The target is a TlpA family protein disulfide reductase from Massilia: MKFRAARWLSCLAGLVLAGAAHAATVPAPGQQVALPQLAAAAGVSPSLMQGKVVVVAWFASWCPYCMHEAPQLQRLFAANQDRIVVVGVNVEKGDPGQAAKVKEWVARFGWTFPVVLDGTALERVTGKPKGIPSMVVLGRSGVVHQVESGEMLDEDFEDIAAFARREVP

The starting binder is an antibody Fv: VH: QVQLVESGGGLVKPGGSLRLSCAASGFTFSDYYMSWVRQAPGKGLEWVGRITIKSKSYTTDYAAPVKGRFTFSRDDSKNTLYLQMSSLKTEDTALYYCTTDQPEYSLDGPAVQYWGQGTLVTVSS VL: DIQMTQSPSSLSASVGDRVTITCRASQSISYALNWYQQKPGKAPKFLIYAASRLAGGVPSRFRGSGSGTDFTLTISSLQPEDFATYYCQQLYEYPYTFGQGTKVEIK

The two are predicted to dock like this:
């Protein structure tokens, strides 16, 4: 997988120094993410996110694997809105025409969940992935359930839906 | 130093079978989706297919001309990609390249893609 | 399948010339386009991804542009080592089809 080098480095970045959160990587399964801060950074009401499974997905408008999974991510969200909150994070901050590219992407793939154009605040809460696509799945209390690097397949999305049904009956 | 080395090419009659190998070194092979790309003599590049990794159940996609006749597999313990060809046709005559499926899209470094030098398959009566 | 059509099929140019190669997709592929350079007897070399982003180690005289259906590879000042065949490839959907190639001859 093209993103595997970034995952290897996550273990090293787990030795967080004071004020060094910007070097942190996405937390491992079983670690805690602060949902209220995540909701604030994503522009989502904390009450809407509370008690639900949270999916954070990083993408770029030029990323072929991201394009492959984009319809599946929307289907997951649309079918599970009472159990799942999805937040897309675009990694092209500072690139010319970012907002227009993301608007075109959202329209093309029919995304109806929030997309963050500036992931800086969010990434202080979740850590920053080394590559794309990347996805973090959090349980209802903010505990990391699953971290994925690279293309997600139909079965992966089905597994997330099944987890959400167990987590939020 | 990254290396991809194809082998197993040769002369085979139409309807025959052949198995190609691609030995990988210098990177964590088990982390990479792998592809075969072929090039008929004097012609352009043609994507043949790809195989994913263990965590994605080694799923495959193939180009229409080879679907049902070609099978990709891999042995991660041997860092080796395989292409099993059957029911070969003269149209399958080509230099077969092993490659990483897509360029590496690291946010921290340069985008790279690894290619072998190819192994020649000739399908002729 | 998405068809990729390159133009011209071949061209001759002198060292120092600006060279332009086009690639047209049969449907919109957004930015999902790579360019490759292939010299005789060698494997293809990855040149450009995402329509306009240079691969590692690629000289800045190479530039990619375009989106949707129409894409361009430009070499701003042709060098002797740029004599090669150039291919575009779409990565929007499987099968990841290539263009038929453009041969650049230097004289």
């Amino acid at each position: 997988m093209k993103f595997r080098a970034a995952r290897w480095l996550s273990c090293l970045a787990g030795l967080v120094l004071a004020g060094a959160a910007h070097a942190a990587t996405v937390p491992a399964p079983g670690q805690q993410v602060a949902l209220p801060q995540l909701a604030a950074a994503a522009g989502v009401s904390p009450s809407l996110m509370q008690g639900k499974v949270v999916v954070v997905a990083w993408f770029a408008s030029w990323c072929p694997y991201c394009m492959h999974e984009a319809p599946q991510l929307q289907r997951l969200f649309a079918a599970n809105q009472d159990r799942i909150v999805v937040v897309g994070v675009n990694v092209e901050k500072g690139d010319p025409g970012q907002a227009a590219k993301v608007k075109e992407w959202v329209a093309r793939f029919g995304w109806t969940f929030p997309v963050v154009l500036d992931g800086t605040a969010l990434e202080r809460v979740t850590g920053k992935p080394k590559g794309i696509p990347s996805m973090v799945v959090l349980g209802r209390s903010g505990v990391v359930h699953q971290v994925e690097s690279g293309e997600m397949l139909d079965e992966d999305f089905e597994d997330i839906a099944a987890f959400a049904r167990r987590e939020v009956p | 130093q990254v290396q991809l080395v194809e082998s197993g090419g040769g002369l085979v009659k139409p309807g025959g079978s052949l198995r190609l190998s691609c030995a990988a070194s210098g990177f964590t092979f088990s982390d990479y989706y792998m592809s075969w790309v072929r090039q008929a003599p004097g012609k352009g590049l043609e994507w043949v297919g790809r195989i994913t990794i263990k965590s994605k159940s080694y799923t495959t996609d193939y180009a229409a001309p080879v679907k049902g006749r070609f099978t990709f597999s891999r042995d991660d313990s041997k860092n080796t990609l395989y292409l099993q060809m059957s029911s070969l046709k003269t149209e399958d005559t080509a230099l077969y390249y092993c490659t990483t499926d897509q360029p590496e899209y690291s946010l921290d470094g340069p985008a790279v893609q690894y290619w072998g030098q190819g192994t020649l398959v000739t399908v002729s009566s | 399948d998405i068809q990729m059509t390159q133009s011209p099929s071949s061209l001759s140019a002198s060292v120092g010339d600006r060279v332009t190669i086009t690639c047209r997709a049969s449907q919109s592929i957004s930015y999902a386009l790579n360019w490759y350079q292939q010299k005789p007897g060698k494997a293809p070399k990855f040149l450009i991804y995402a329509a306009s982003r240079l691969a590692g180690g690629v000289p800045s005289r190479f530039r990619g542009s375009g989106s949707g259906t129409d894409f361009t590879l430009t070499i701003s000042s042709l060098q002797p080592e740029d004599f090669a065949t150039y291919y575009c490839q779409q990565l929007y959907e499987y099968p990841y089809t290539f263009g038929q190639g453009t041969k650049v001859e230097i004289k």

Antibody residues are marked HC or LC for the heavy or light chain and numbered sequentially along each; unmarked residues belong to the target. Every structure and binding outcome here is a prediction, and nothing has been measured.

The site centres on the target's stretch from Trp62 to His68, which runs from a loop into a helix. The heavy chain's CDR-H3 lies against Trp62, Pro64 and Tyr65 and reaches the loop from Lys130 to Ile132, while CDR-H2 faces the acidic Glu148, Glu151 and Asp156. The light chain meets Trp62, Met67, His68 and Arg108.

## Mutant 1

With HC Tyr105 changed to Arg and LC Tyr31 to Phe, affinity declines in silico relative to the starting design. HC Tyr105 normally lies against Trp62 and Pro64, and LC Tyr31 against Trp62 and Lys101. The mutant cannot be placed reliably. A flexible cation may suit that nonpolar surface less than a ring does, but either change could be responsible.

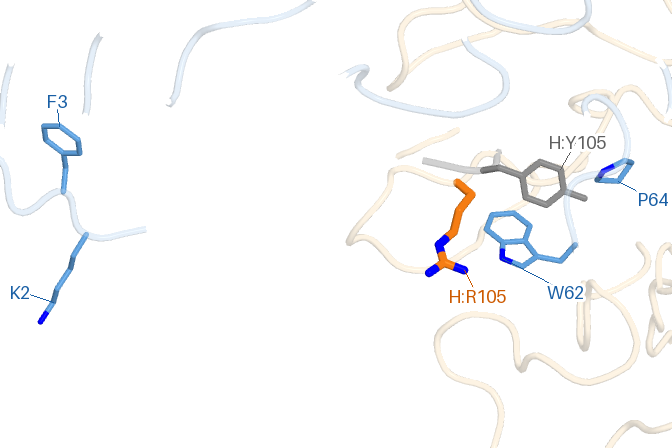
HC Tyr105 to Arg near target Trp62 and Pro64, with the old side chain gray, the new one orange and target residues blue. Only one of the repeated predictions is pictured each time, with dashes for its possible hydrogen bonds; the text follows the consensus of the predictions, so the two can differ.

## Mutant 2

With HC Tyr105 to Asn and LC Tyr31 to His in place, the binder is predicted to underperform the starting design. Again no trustworthy pose emerges. Both changes put smaller, more polar groups beside Trp62, which plausibly leaves its indole less well covered.

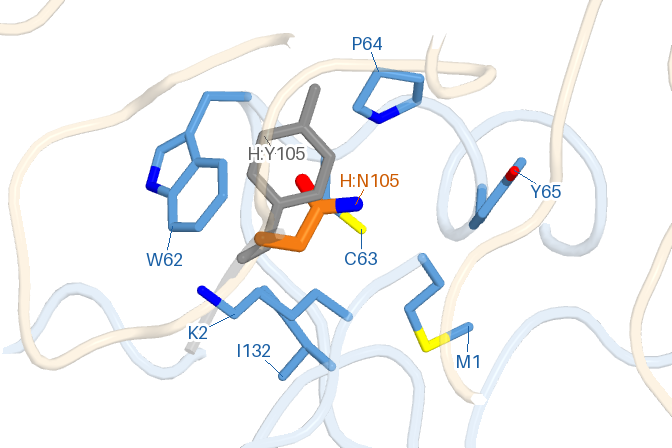
HC Tyr105 to Asn, with target Trp62, Pro64 and Tyr65.

## Mutant 3

Combining HC Tyr33 to Asp, HC Thr59 to Val and HC Leu107 to Asp gives a binder modelled to hold the target far more loosely than the start. The pose is uncertain, so we have only the old contacts. HC Tyr33 rests on Met1, Tyr65 and Glu151, where an acid could be repelled. HC Leu107 nestles against Val91 and Lys130 to Ile132, where a charge would be costly to bury. HC Thr59 only grazes Leu153.

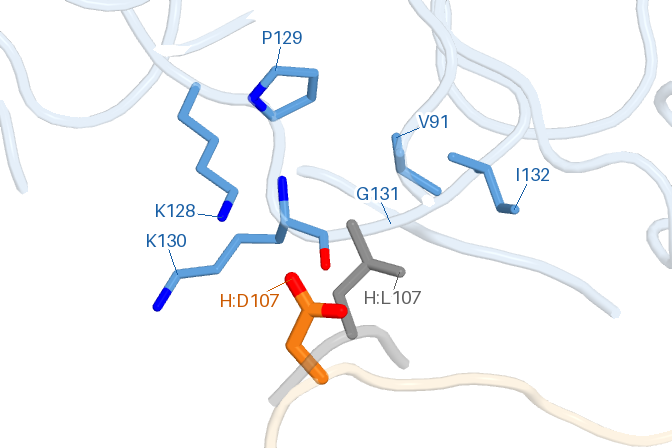
HC Leu107 to Asp, with target Val91 and Lys130 to Ile132.

## Mutant 4

LC Arg53 to Pro greatly weakens predicted binding against the starting design. This CDR-L2 arginine lies on Trp62 and forms a salt bridge with Asp95. Proline can neither reach that far nor supply the charge, and it may also distort the loop, though the model settles on no clear pose.

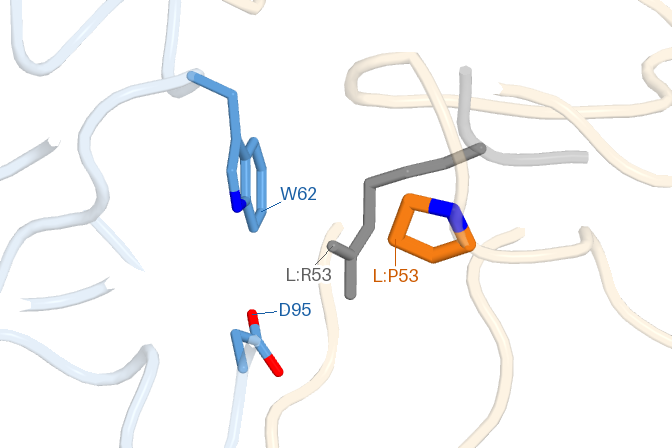
LC Arg53 to Pro, with target Trp62 and Asp95.

## Mutant 5

Following HC Arg50 to Glu, HC Leu107 to Thr and LC Tyr96 to Leu, computed affinity falls far below that of the start. HC Arg50 pairs with Glu151, so reversing its charge would set acid against acid. Threonine offers less nonpolar surface to Val91 and Ile132, and LC Tyr96 gives up the ring that meets His68. With no dependable pose, these effects cannot be separated.

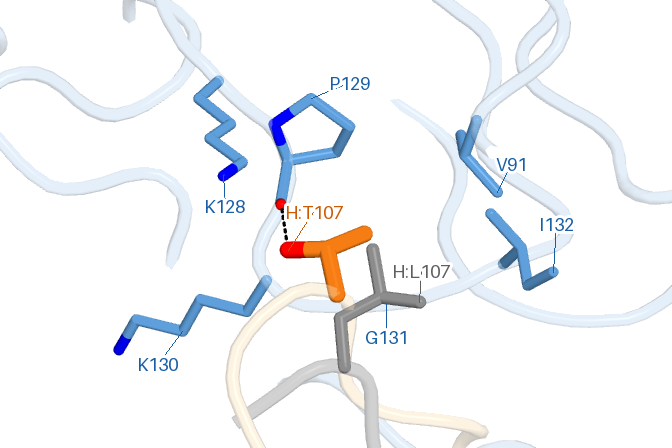
HC Leu107 to Thr, with target Val91, Lys130 and Ile132.

## Mutant 6

For HC Asp31 to Glu, HC Lys56 to Ser and HC Tyr105 to Phe together, in silico affinity drops sharply from the starting level. HC Asp31 only brushes Lys2, and phenylalanine retains a ring for Trp62 and Pro64. I would suspect HC Lys56, which forms salt bridges with Glu148 and Asp156 and a hydrogen bond to the Glu151 backbone, but the change is not isolated and the pose is unresolved.

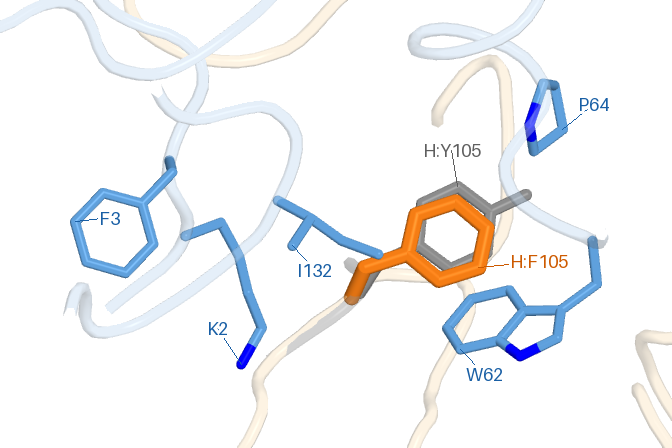
HC Tyr105 to Phe, with target Trp62, Pro64 and Ile132.

## Mutant 7

With HC Tyr33 to His, HC Gln102 to Asn and LC Glu93 to Gln in place, the binder is predicted to far outbind the starting design. HC His33 trades the tyrosine's packing on Met1, Tyr65 and Glu151 for a hydrogen bond to Glu151. HC Asn102 withdraws from Pro64 and only skims Tyr65, while LC Gln93 loses a marginal contact with His68.

Less packing hardly explains so large a gain. The new hydrogen bond or the removal of a negative charge may contribute. This becomes the best design so far, and all three changes carry forward.

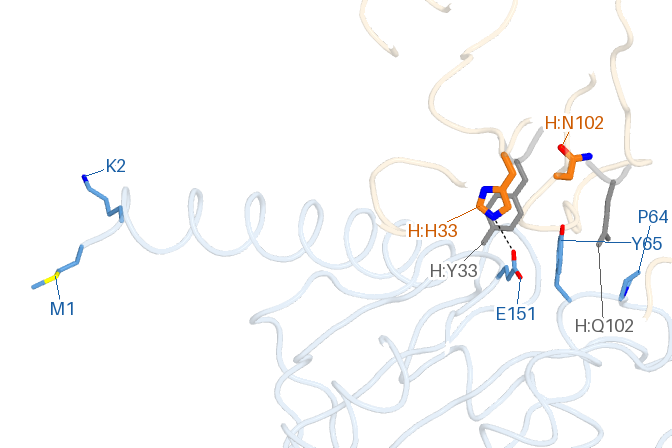
HC Tyr33 to His and HC Gln102 to Asn, with target Pro64, Tyr65 and Glu151.

## Mutant 8

LC Arg53 to Ser yields a binder expected to bind far more loosely than the best design so far, with no convincing pose. In this background the arginine touches Trp62 without the Asp95 salt bridge. Taken with the proline result, this suggests that a long, cationic side chain over the indole is what matters.

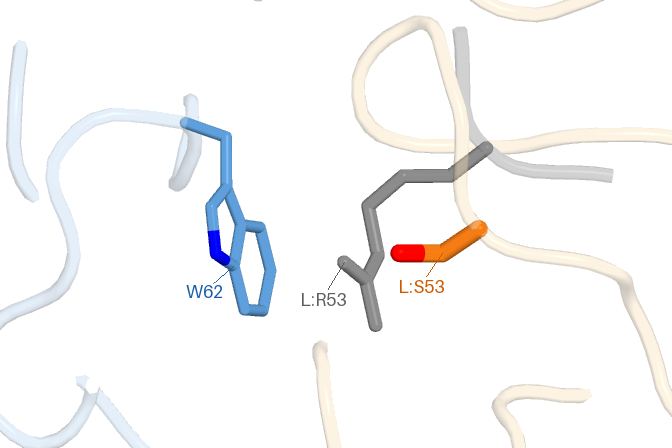
LC Arg53 to Ser, with target Trp62.

## Mutant 9

LC Tyr96 to Arg weakens predicted binding relative to the best design so far. The CDR-L3 tyrosine makes only glancing contact with Tyr65 and His68, whereas arginine lies against Tyr65 and hydrogen-bonds to it. HC His33 meanwhile loses its bond to Glu151. The added contact may not repay the cost of confining a charge here.

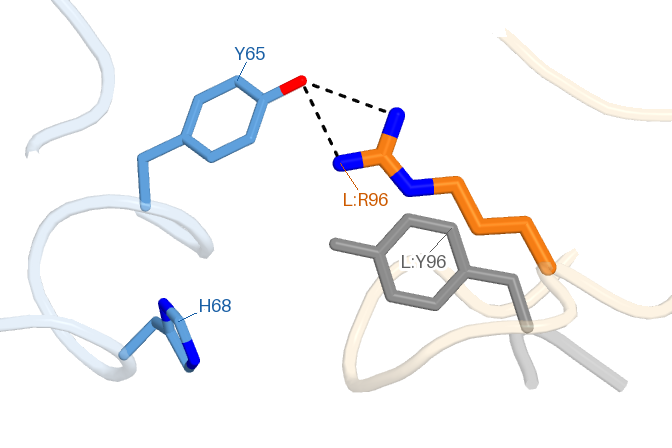
LC Tyr96 to Arg, with target Tyr65 and His68.

## Mutant 10

After LC Ala32 to Asp and LC Tyr92 to Leu, modelled affinity decreases steeply from the best design so far. LC Ala32 sits at the edge of Met67, and the aspartate presses on Pro64, which offers its charge no partner. LC Leu92 loses the tyrosine's packing on Met67 and just reaches His68. The pose shifts, bringing HC Tyr105 onto Cys63 and Tyr65, but that evidently does not compensate.

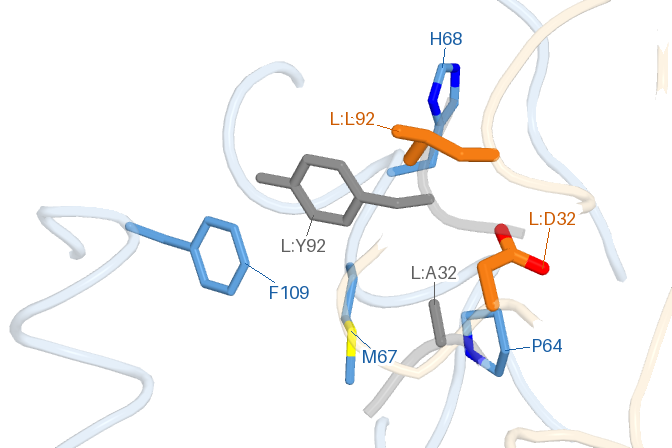
LC Tyr92 to Leu and LC Ala32 to Asp, with target Pro64, Met67 and His68.

## Mutant 11

In silico, the mutant with HC Lys56 to Arg and LC Ala50 to Met has much lower affinity than the best design so far. Arginine keeps the charge for Glu148 and Asp156 but may not fit where the lysine does. Methionine adds bulk where LC Ala50 already touches Trp62. No reliable pose is available to distinguish these possibilities.

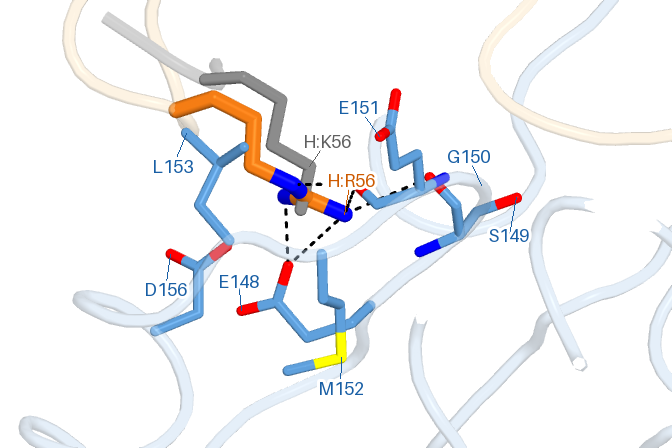
HC Lys56 to Arg, with target Glu148, Glu151, Leu153 and Asp156.

## Mutant 12

With LC Tyr96 to Leu alone, the binder is expected to outbind the best design so far. Leucine gives up the faint contacts with Tyr65 and His68 and makes no lasting ones. Instead, HC Tyr105 gains packing on Cys63 and Tyr65, and HC Asn102 gains a backbone hydrogen bond to Tyr65. A smaller, neutral residue may let CDR-H3 settle closer.

HC Lys56 leaves Leu153, and the bond from HC His33 to Glu151 disappears, so its loss alone is unlikely to explain mutant 9. LC Leu96 is kept in the new best design so far.

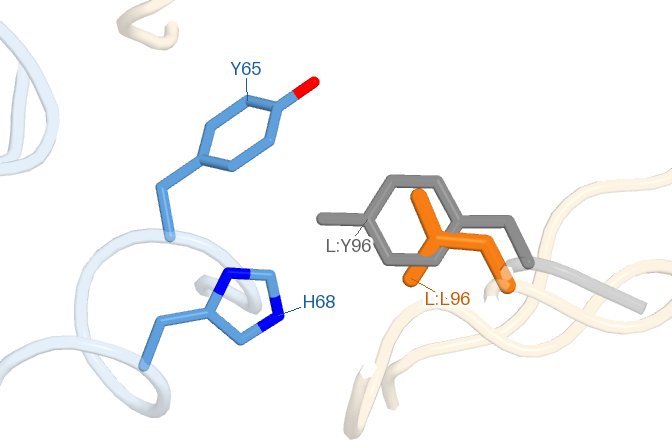
LC Tyr96 to Leu, with target Tyr65 and His68.

## Mutant 13

LC Ser28 to Glu with LC Ala50 to Met is predicted to bind far more loosely than the best design so far. The new contacts look attractive: LC Glu28 turns a hydrogen bond with Arg108 into a salt bridge, LC Met50 touches Pro64 as well as Trp62, and HC Glu104 bonds to Ser149. However, LC Tyr92 loses its hold on Arg108, and HC Asp101 its hydrogen bond to Tyr65. The larger side chains may be displacing better interactions.

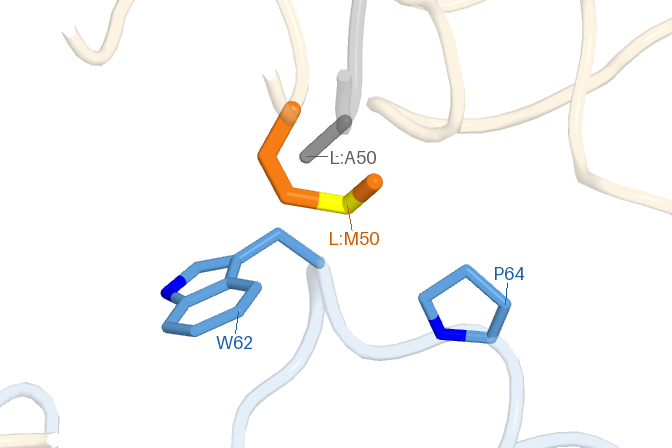
LC Ala50 to Met, with target Trp62 and Pro64.

## Mutant 14

HC Ile53 to Phe together with HC Asp101 to Glu improves predicted binding over the best design so far. Neither residue at HC 53 makes steady contact with the target. The longer HC Glu101 keeps the hydrogen bond to Tyr65 and now also packs against it, although its charge comes close to Glu151.

HC Glu104 gains a hydrogen bond to the Gly131 backbone, and HC Lys56 packs on Leu153 and Asp156, while HC Asn102 loses its backbone bond to Tyr65. The glutamate is the more obvious contributor, but an indirect effect of the phenylalanine remains possible. Both carry forward into the best design so far.

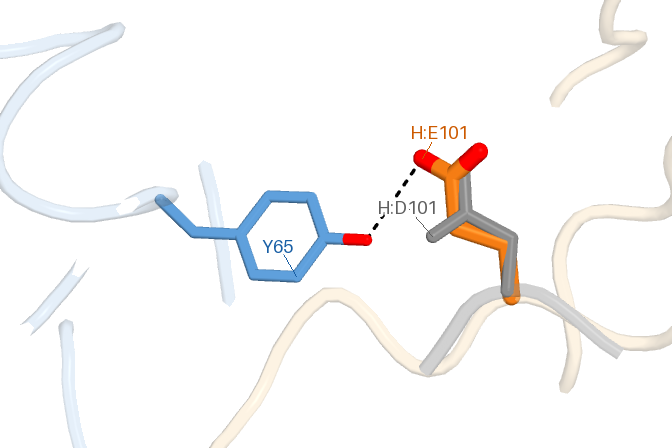
HC Asp101 to Glu, with target Tyr65.

## Mutant 15

Following HC Glu101 to Met and LC Tyr92 to Phe, computed affinity falls well below the best design so far. Both replacements preserve their packing, on Tyr65 and on Met67 and Arg108 respectively, but neither side chain keeps its hydrogen bond, to Tyr65 or to Arg108. HC Glu104 also lets go of Gly131 and Ser149. These polar links seem worth more than relieving the repulsion near Glu151.

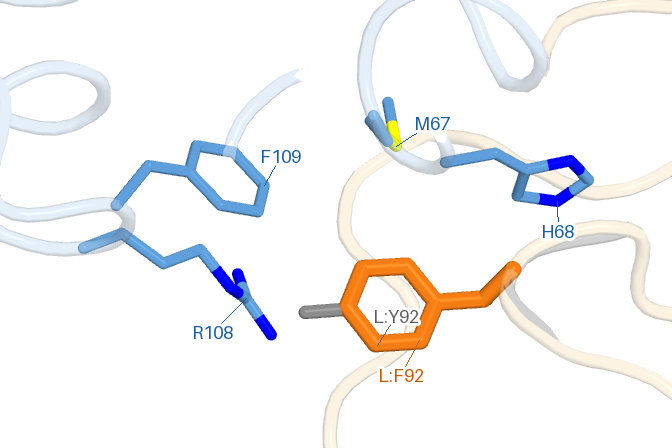
LC Tyr92 to Phe, with target Met67, His68 and Arg108.

## Mutant 16

The HC Pro103 to Leu mutant shows a large in silico decline from the best design so far. Leucine retains the proline's packing on Tyr65 and its backbone hydrogen bond with Glu151, and adds packing on Glu151. Yet HC Glu101 loses Tyr65 altogether, while LC Leu91 gains contact with it. Proline probably holds CDR-H3 in the shape that positions the glutamate.

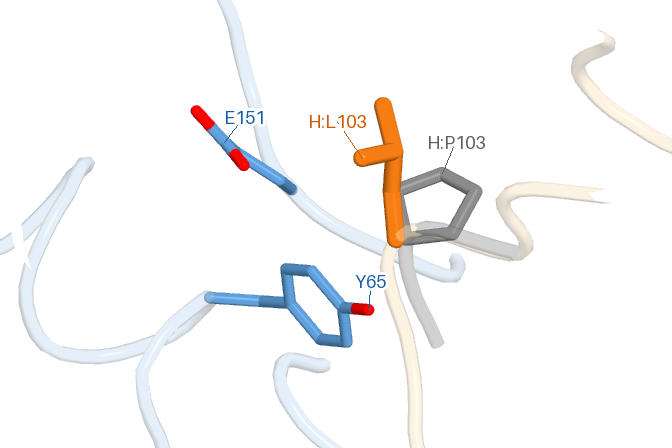
HC Pro103 to Leu, with target Tyr65 and Glu151.

## Mutant 17

With HC Tyr105 to Ser in place, the binder is predicted to underperform the best design so far. Serine keeps the backbone hydrogen bond with Ile132 and still touches Trp62, but uncovers Cys63, Pro64 and Tyr65. This single change suggests that the large side chain earns its place by covering that surface.

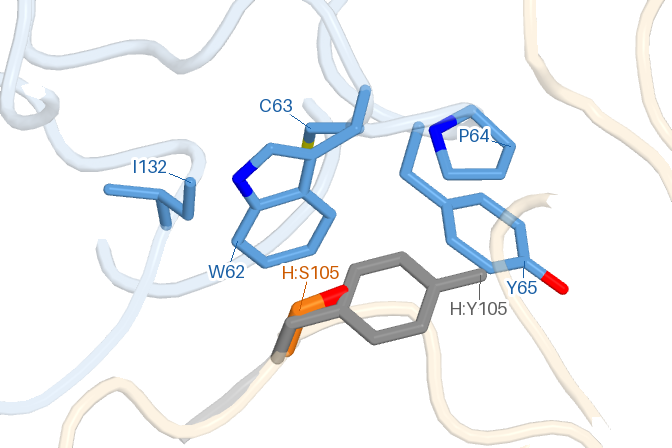
HC Tyr105 to Ser, with target Trp62 to Tyr65 and Ile132.

## The final design

The best design overall is mutant 14, predicted to bind far better than the start, with a confidently modelled interface. It carries HC His33, Phe53, Glu101 and Asn102, plus LC Gln93 and Leu96.

Its sequence is: VH: QVQLVESGGGLVKPGGSLRLSCAASGFTFSDYHMSWVRQAPGKGLEWVGRITFKSKSYTTDYAAPVKGRFTFSRDDSKNTLYLQMSSLKTEDTALYYCTTENPEYSLDGPAVQYWGQGTLVTVSS VL: DIQMTQSPSSLSASVGDRVTITCRASQSISYALNWYQQKPGKAPKFLIYAASRLAGGVPSRFRGSGSGTDFTLTISSLQPEDFATYYCQQLYQYPLTFGQGTKVEIK

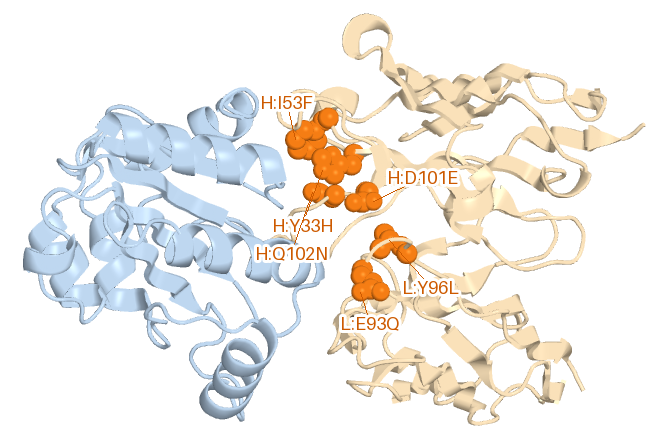
The final complex, with the target pale blue, the binder pale orange and side chains that differ from the start as orange spheres.

The predictions favor covering the target's Trp62 to Tyr65 with a large aromatic at HC 105, arginine at LC 53 beside Trp62, and proline at HC 103. At Tyr65 they favor an acid at HC 101 that can accept a hydrogen bond. At LC 96, leucine is preferred to tyrosine or arginine, although it makes no steady contact.

Around this core, the favored design keeps HC Lys56 against Glu148 and Asp156, HC Leu107 against Val91 and Ile132, and LC Tyr92 against Met67 and Arg108. These were only changed in combination, so their individual importance is less certain. The same caution applies to avoiding acids at HC 50, HC 107 and LC 32, or extra bulk at LC 50. Above all, the predictions discourage shortening LC Arg53 or adding contacts at the expense of the hydrogen bond from HC 101 to Tyr65.